User: The target is a Pseudomonas toxin of the RelE/ParE family, from a type II toxin-antitoxin system: MAKFKIQYASTAEQSLYSQITHLQPHIGNAGAQQKLSRLIVEVEALLSNNPLAYPISSQASLFGITQYRELNHDGYRIFYEPFENEQLVVVGLILAQKQSVEDQLIHYCLMFDR

The starting design is a 68-residue minibinder: MRRRRLPFHTEEGYRTYLRASERLLREGFGEALIMIAEVYLAGGLIDEFDRMSEEEAYEALKEVLESL

Backbone model:
């Protein structure tokens, strides 16, 4: 099976940065780096192998965002869109499972587009 | 207005990171891991990272990435 290429939208980069900086005061600079590097490696392996294995996000769908699928891994929600014809996955957002998806979608969708 | 979550004081520091990152991308490193490495370095080196040349930034990022 051909593997998918993984790319990140600006909102995914911004949200990943927020996850790192949230962790730094709790588990240290090195701890945050190690935890999120492991997350990224594992998520990219899962999505590059079979990005259609995970459902359309019901939470994003409530706000009219129906193109995102949601992978839940290691305490994080990874919102992404597969493009099968291009063998490409674009990651759109990375949130901790405890975060409000509504608040974060409003924040990133409204602020990023400006 | 662009939103910036990266730990840079200046546009010049940000552009240095972008140029260093572009080189690492061409060598096959992943963009998310490059960003994590940059935040790691900035977490202890924020003022020095803004003062790094492109070559210094590239070497520092590459060292972190190769330790993963």
């Amino acid at each position: 099976m051909a593997k998918f290429k993984i790319q990140y939208a600006s909102t995914a980069e911004q949200s990943l940065y927020s996850q790192i900086t949230h962790l730094q005061p709790h588990i240290g600079n090195a701890g945050a780096q190690q935890k999120l590097s492991r997350l990224i490696v594992e998520v990219e392996a899962l999505l590059s192998n079979n990005p259609l294995a995970y459902p359309i996000s019901s939470q994003a769908s409530l706000f009219g965002i129906t193109q995102y699928r949601e992978l839940n891994h290691d305490g994080y929600r990874i919102f992404y869109e597969p493009f099968e014809n291009e063998q490409l996955v674009v990651v759109g957002l990375i949130l901790a499972q405890k975060q409000s998806v509504e608040d974060q979608l409003i924040h990133y969708c409204l602020m990023f587009d400006r | 207005m662009r939103r910036r979550r990266l730990p840079f004081h200046t546009e010049e520091g940000y552009r240095t990171y972008l140029r260093a990152s572009e080189r690492l991308l061409r060598e096959g490193f992943g963009e998310a891991l490059i960003m994590i490495a940059e935040v790691y370095l900035a977490g202890g080196l924020i003022d020095e990272f803004d003062r790094m040349s492109e070559e210094e930034a590239y070497e520092a990022l590459k060292e972190v990435l190769e330790s993963l």

Where do they meet?

Reply: Mostly along the binder's second helix. Its Ala32, Leu33, Met35, Ile36 and Val39 cover a largely helical target surface that includes Tyr8, Leu16, Tyr17, Ile20, Leu36, Ile40 and Val41, while its Tyr40 lies against target Asn29, Ala30 and Gln33. A binder loop carrying Arg5, Leu6 and Pro7 also rests on target Tyr17. All structures and binding outcomes here are computed predictions, not measurements.

User: What does G44V do? Binder Gly44, in the second helix, only grazes target Asn29.

Reply: It is predicted to improve binding, so this mutant becomes the template, the design that substitutions are made on and compared with. Val44 also just brushes Asn29, but the hydrogen bond to that residue passes from the backbone of binder Tyr40 to that of Gly43. Replacing a flexible glycine may steady this end of the helix.

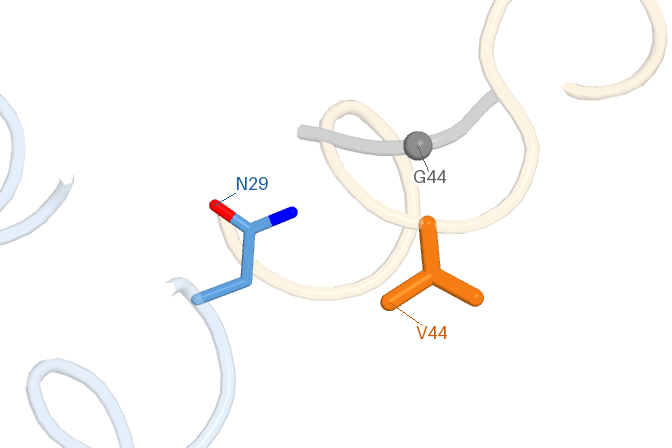
G44V beside target Asn29, with the old side chain in gray, the new one in orange and target residues in blue. Dashes in these pictures mark polar contacts in a single prediction; some don't hold up in repeat predictions, and the text doesn't count them.

User: Binder Met35, in the same helix, sits against target Glu13, Leu16 and Tyr17. What about M35R?

Reply: Predicted affinity decreases sharply, and no reliable binding arrangement emerges. Arginine could in principle pair with Glu13, but its charge is probably costly to bury beside Leu16 and Tyr17.

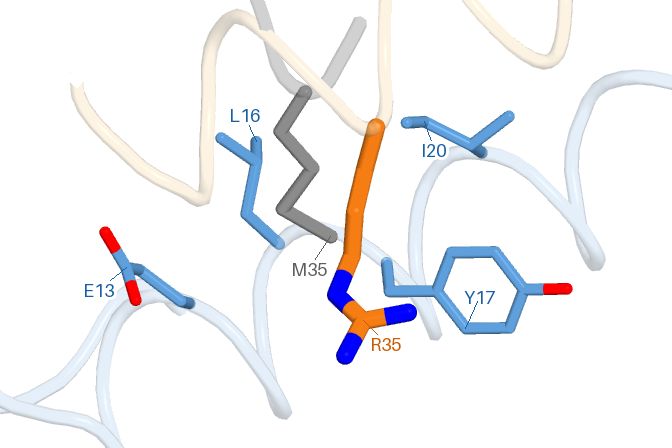
M35R with target Glu13, Leu16, Tyr17 and Ile20.

User: And Y40R, replacing the binder tyrosine that touches target Asn29, Ala30 and Gln33?

Reply: That is expected to hurt badly. The binder docks differently, with Arg40 forming a salt bridge to target Glu44 and a hydrogen bond to the backbone of target Ile6. These apparently cannot make up for the original packing.

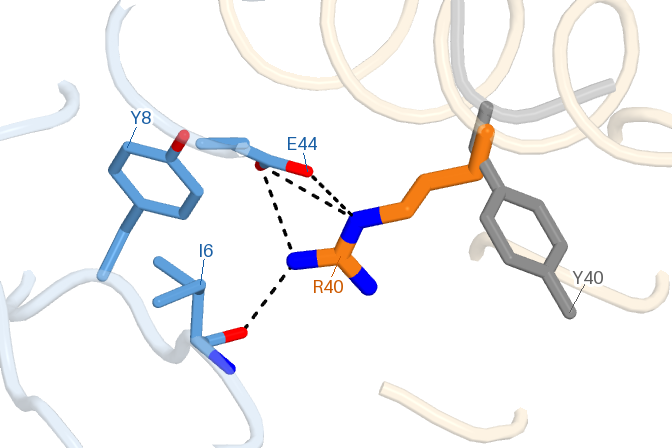
Y40R with target Ile6, Tyr8 and Glu44, the old binder overlaid on the new pose.

User: How does Y40F fare against that same Asn29, Ala30 and Gln33 patch of the target?

Reply: It is predicted to impair binding severely, leaving the binder's placement uncertain. Only the hydroxyl is removed, which suggests that a polar tip suits this partly polar patch. The template shows no hydrogen bond from that hydroxyl, though, so the contacts do not explain the loss.

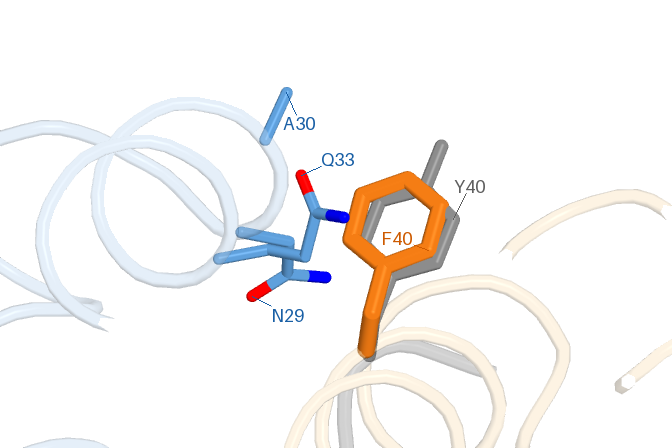
Y40F superimposed on the template's pose, with target Asn29, Ala30 and Gln33.

User: What if M35W replaces the binder methionine lying on target Glu13, Leu16 and Tyr17?

Reply: Predicted affinity decreases greatly, and the complex cannot be modelled with confidence. Tryptophan is hydrophobic, but its rigid double ring may be too large for the space that methionine fills.

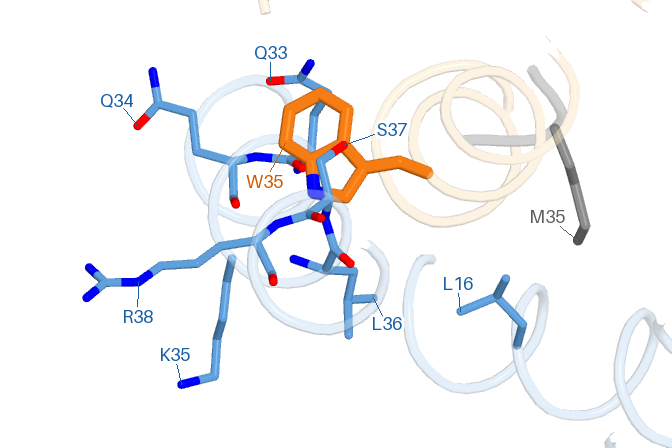
M35W placed on the template's pose, with target residues including Leu16, Gln33, Leu36 and Ser37.

User: And M35N, putting a smaller side chain against those same three target residues?

Reply: This too is expected to hurt a great deal, again with no dependable pose. A short, polar amide probably cannot replace methionine's nonpolar contact with target Leu16 and Tyr17.

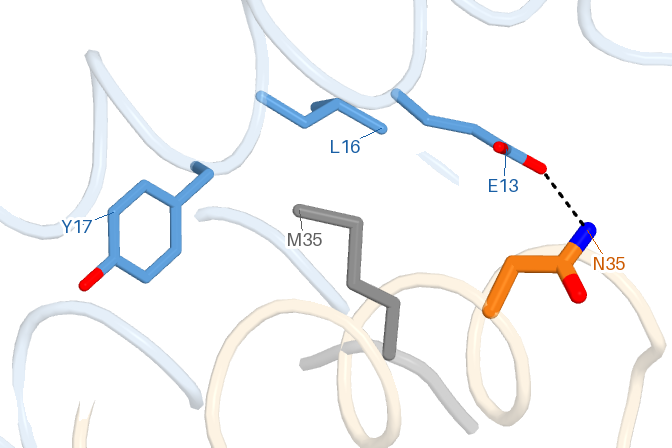
M35N with target Glu13, Leu16 and Tyr17.

User: Binder Val39, in the second helix, contacts target Tyr17 and Ile20. What does V39I change?

Reply: Predicted affinity is about the same, so the template keeps valine. Ile39 touches the same partners. Nearby, binder Ile36 picks up target Ile40 while binder Met35 loses target Leu16, so the extra carbon seems merely to redistribute the packing.

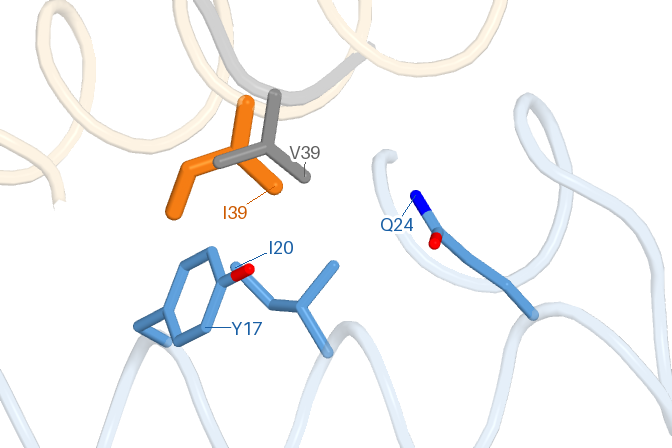
V39I with target Tyr17, Ile20 and Gln24.

User: Binder Gly30, in the loop just before that helix, has no consistent target contact. What about G30S?

Reply: This substitution is expected to help, and it joins G44V in the template. Ser30 forms a hydrogen bond to target Glu44. A small hydroxyl is a good donor for a carboxylate, and it likely adds this contact without crowding its neighbours.

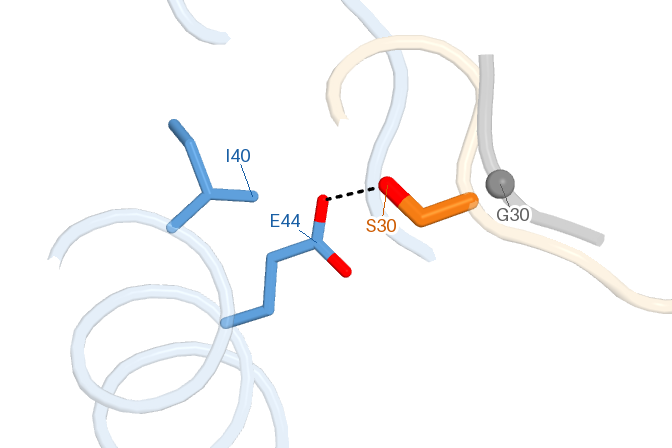
G30S with target Ile40 and Glu44.

User: What happens with Y40D, where the binder's ring rests on target Asn29, Ala30 and Gln33?

Reply: Predicted affinity decreases steeply. Asp40 keeps only Gln33. Binder Ile36 loses target Leu16 and gains Ser37, and binder Leu68 picks up Gln33. The short, charged side chain probably leaves the patch uncovered and lets the neighbouring packing slip.

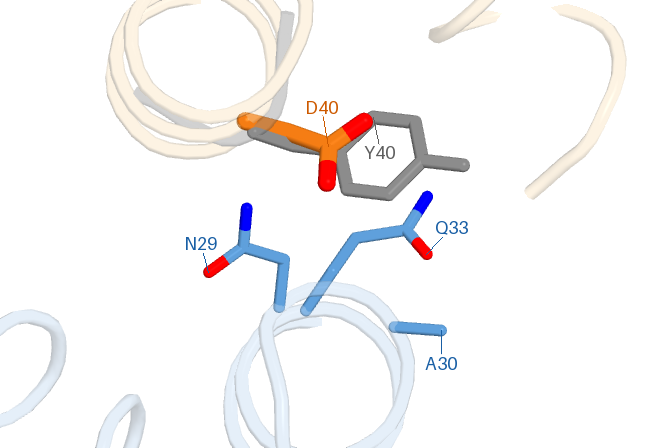
Y40D with target Asn29, Ala30 and Gln33.

User: And Y40R on the template that now carries Ser30? Binder Tyr40 still has the same three partners.

Reply: Again it is predicted to impair binding severely. The binder shifts to another pose, where Arg40 lies against target Glu44, forms a salt bridge with it and hydrogen bonds to the backbone of target Ile6. An attractive new contact can mislead when the whole binder moves to make it.

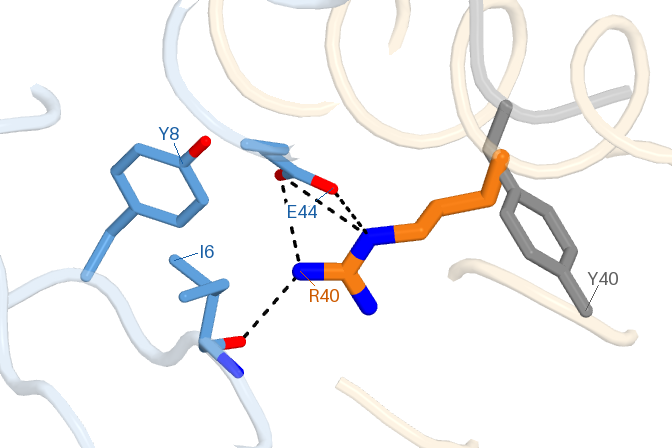
Y40R near target Ile6, Tyr8 and Glu44, with the old binder superimposed on the new pose.

User: Binder Ile36, in the second helix, nestles among target Leu16, Ile20, Gln33 and Leu36. How does I36N do?

Reply: It is expected to hurt. Asn36 still touches Ile20 and Gln33, and makes hydrogen bonds to the Gln33 backbone and target Ser37, but loses both leucines. The polar bonds apparently do not repay the lost hydrophobic packing.

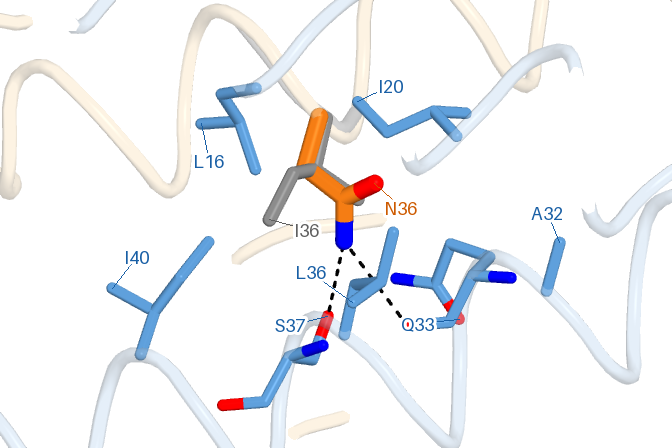
I36N amid target residues including Leu16, Ile20, Gln33, Leu36 and Ser37.

User: What about M35Y, at the binder position facing target Glu13, Leu16 and Tyr17?

Reply: Predicted affinity is essentially unchanged, and methionine stays. Tyr35 keeps Glu13 and Tyr17 but not Leu16. Taken with arginine, asparagine and tryptophan, this suggests that the site accepts an uncharged side chain with ample nonpolar surface, including a single ring but not a double one.

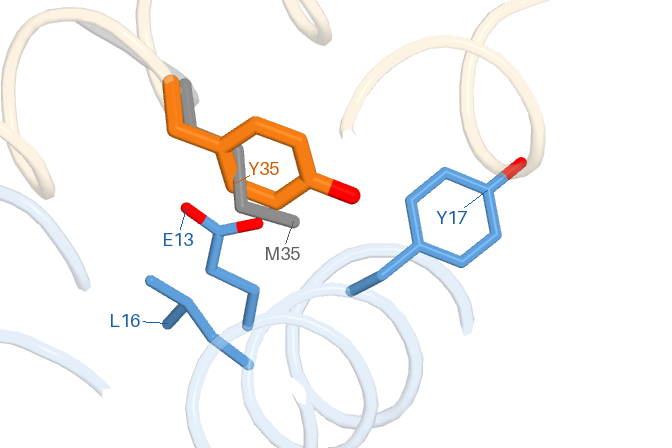
M35Y with target Glu13, Leu16 and Tyr17.

User: In the template, the binder's loop residue Pro7 only skims target Tyr17. What does P7A do?

Reply: It is expected neither to help nor to hurt, so proline remains. Ala7 makes similarly faint contact with Tyr17, which suggests that the proline ring contributes little here.

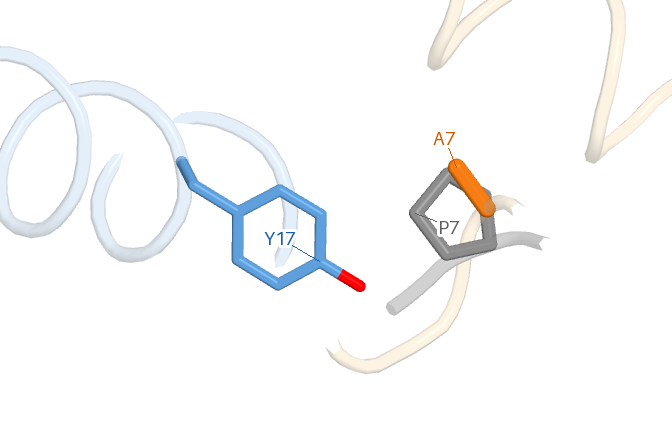
P7A beside target Tyr17.

User: And S30D, at the binder serine that hydrogen bonds to target Glu44?

Reply: Predicted affinity decreases markedly. The hydrogen bond disappears, and Asp30 puts a negative charge close to that of Glu44. Repulsion between the carboxylates is the likely cause.

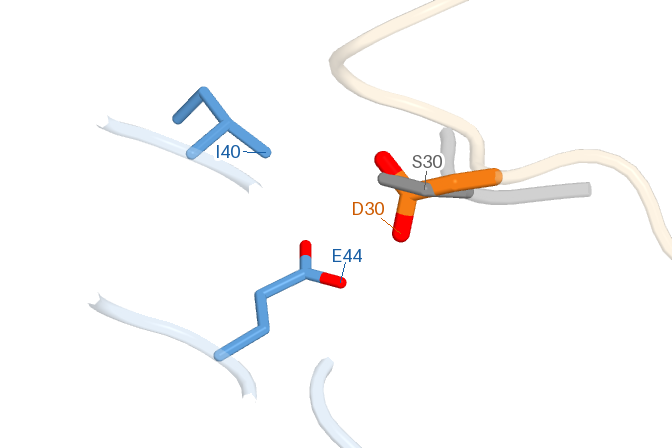
S30D with target Ile40 and Glu44.

User: Binder Leu6, in the loop near the N-terminus, leans on target Tyr17. How does L6D fare?

Reply: Binding is predicted to stay about level, and the template keeps leucine. Asp6 hardly reaches Tyr17, so leucine's contact seems to be worth little. The charge can probably remain exposed to water at this edge.

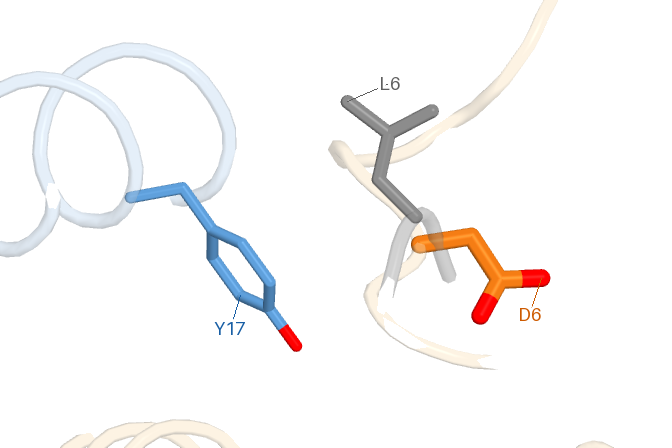
L6D beside target Tyr17.

User: What about S30L, replacing the binder's hydrogen bond partner for target Glu44?

Reply: This mutant is expected to hurt binding severely, and it has no trustworthy pose. Leucine's side chain cannot donate a hydrogen bond, and its bulk may not fit where glycine and serine do.

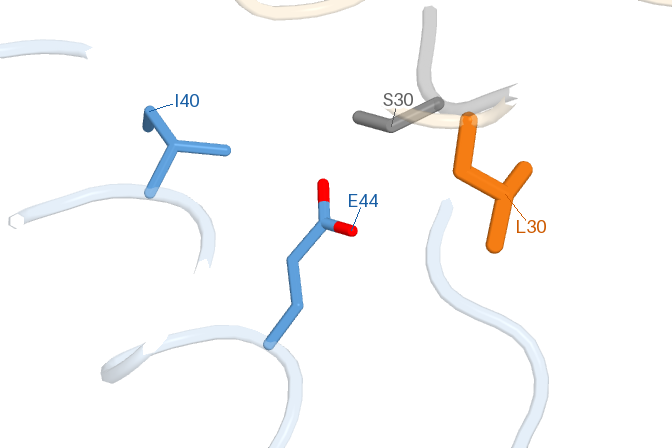
S30L overlaid on the template's pose, with target Ile40 and Glu44.

User: And L6F, at the binder leucine resting on target Tyr17?

Reply: Predicted affinity increases, and the substitution enters the template. Phe6 keeps Tyr17 and also reaches target Glu13 and Gln14. The broad ring probably covers a stretch of target helix that neither leucine nor aspartate spans.

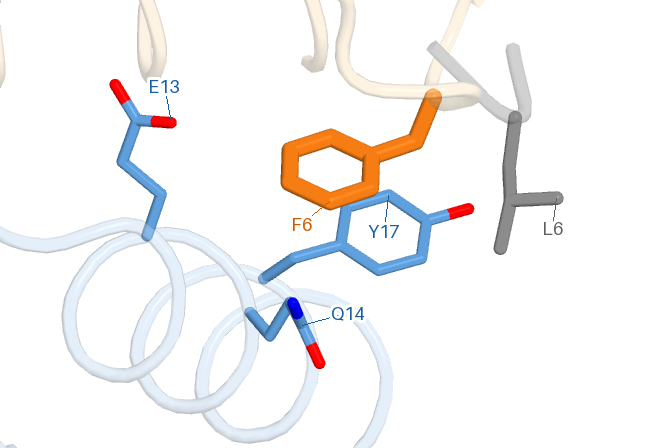
L6F with target Glu13, Gln14 and Tyr17.

User: Which design ranks highest overall?

Reply: The mutant combining L6F, G30S and G44V, which has a confidently modelled interface and is predicted to bind far better than the start: MRRRRFPFHTEEGYRTYLRASERLLREGFSEALIMIAEVYLAGVLIDEFDRMSEEEAYEALKEVLESL

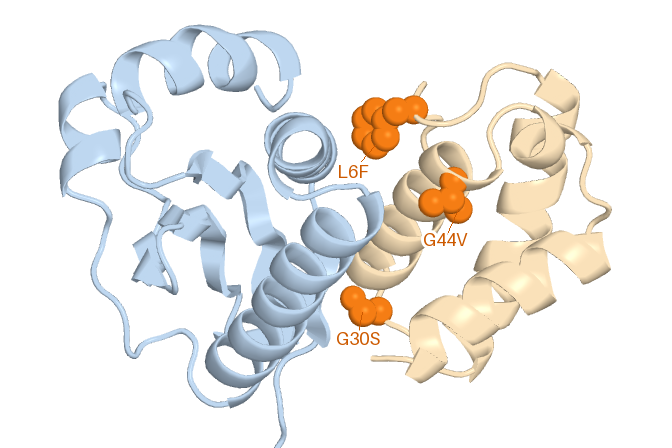
The whole final complex, with the target in pale blue, the binder in pale orange and the side chains from L6F, G30S and G44V as orange spheres.

User: So what does this target want from a binder?

Reply: The predictions favor a helix with a hydrophobic face against target Leu16, Tyr17, Ile20 and Leu36. On the binder, that means methionine or tyrosine at 35, a nonpolar side chain such as isoleucine at 36, and valine or isoleucine at 39. Binder position 40 favors tyrosine against target Asn29, Ala30 and Gln33, where even phenylalanine falls far short. Binder Ala32 and Leu33 extend the face toward target Ile40, though no mutant tests them.

Around that core, predicted binding benefits from phenylalanine at binder position 6, a small hydrogen bond donor at 30 facing target Glu44, and valine rather than glycine at 44. The things to avoid on the binder are arginine, asparagine or tryptophan at 35, a polar amide at 36, charge or loss of the hydroxyl at 40, and an acidic or bulky nonpolar side chain at 30.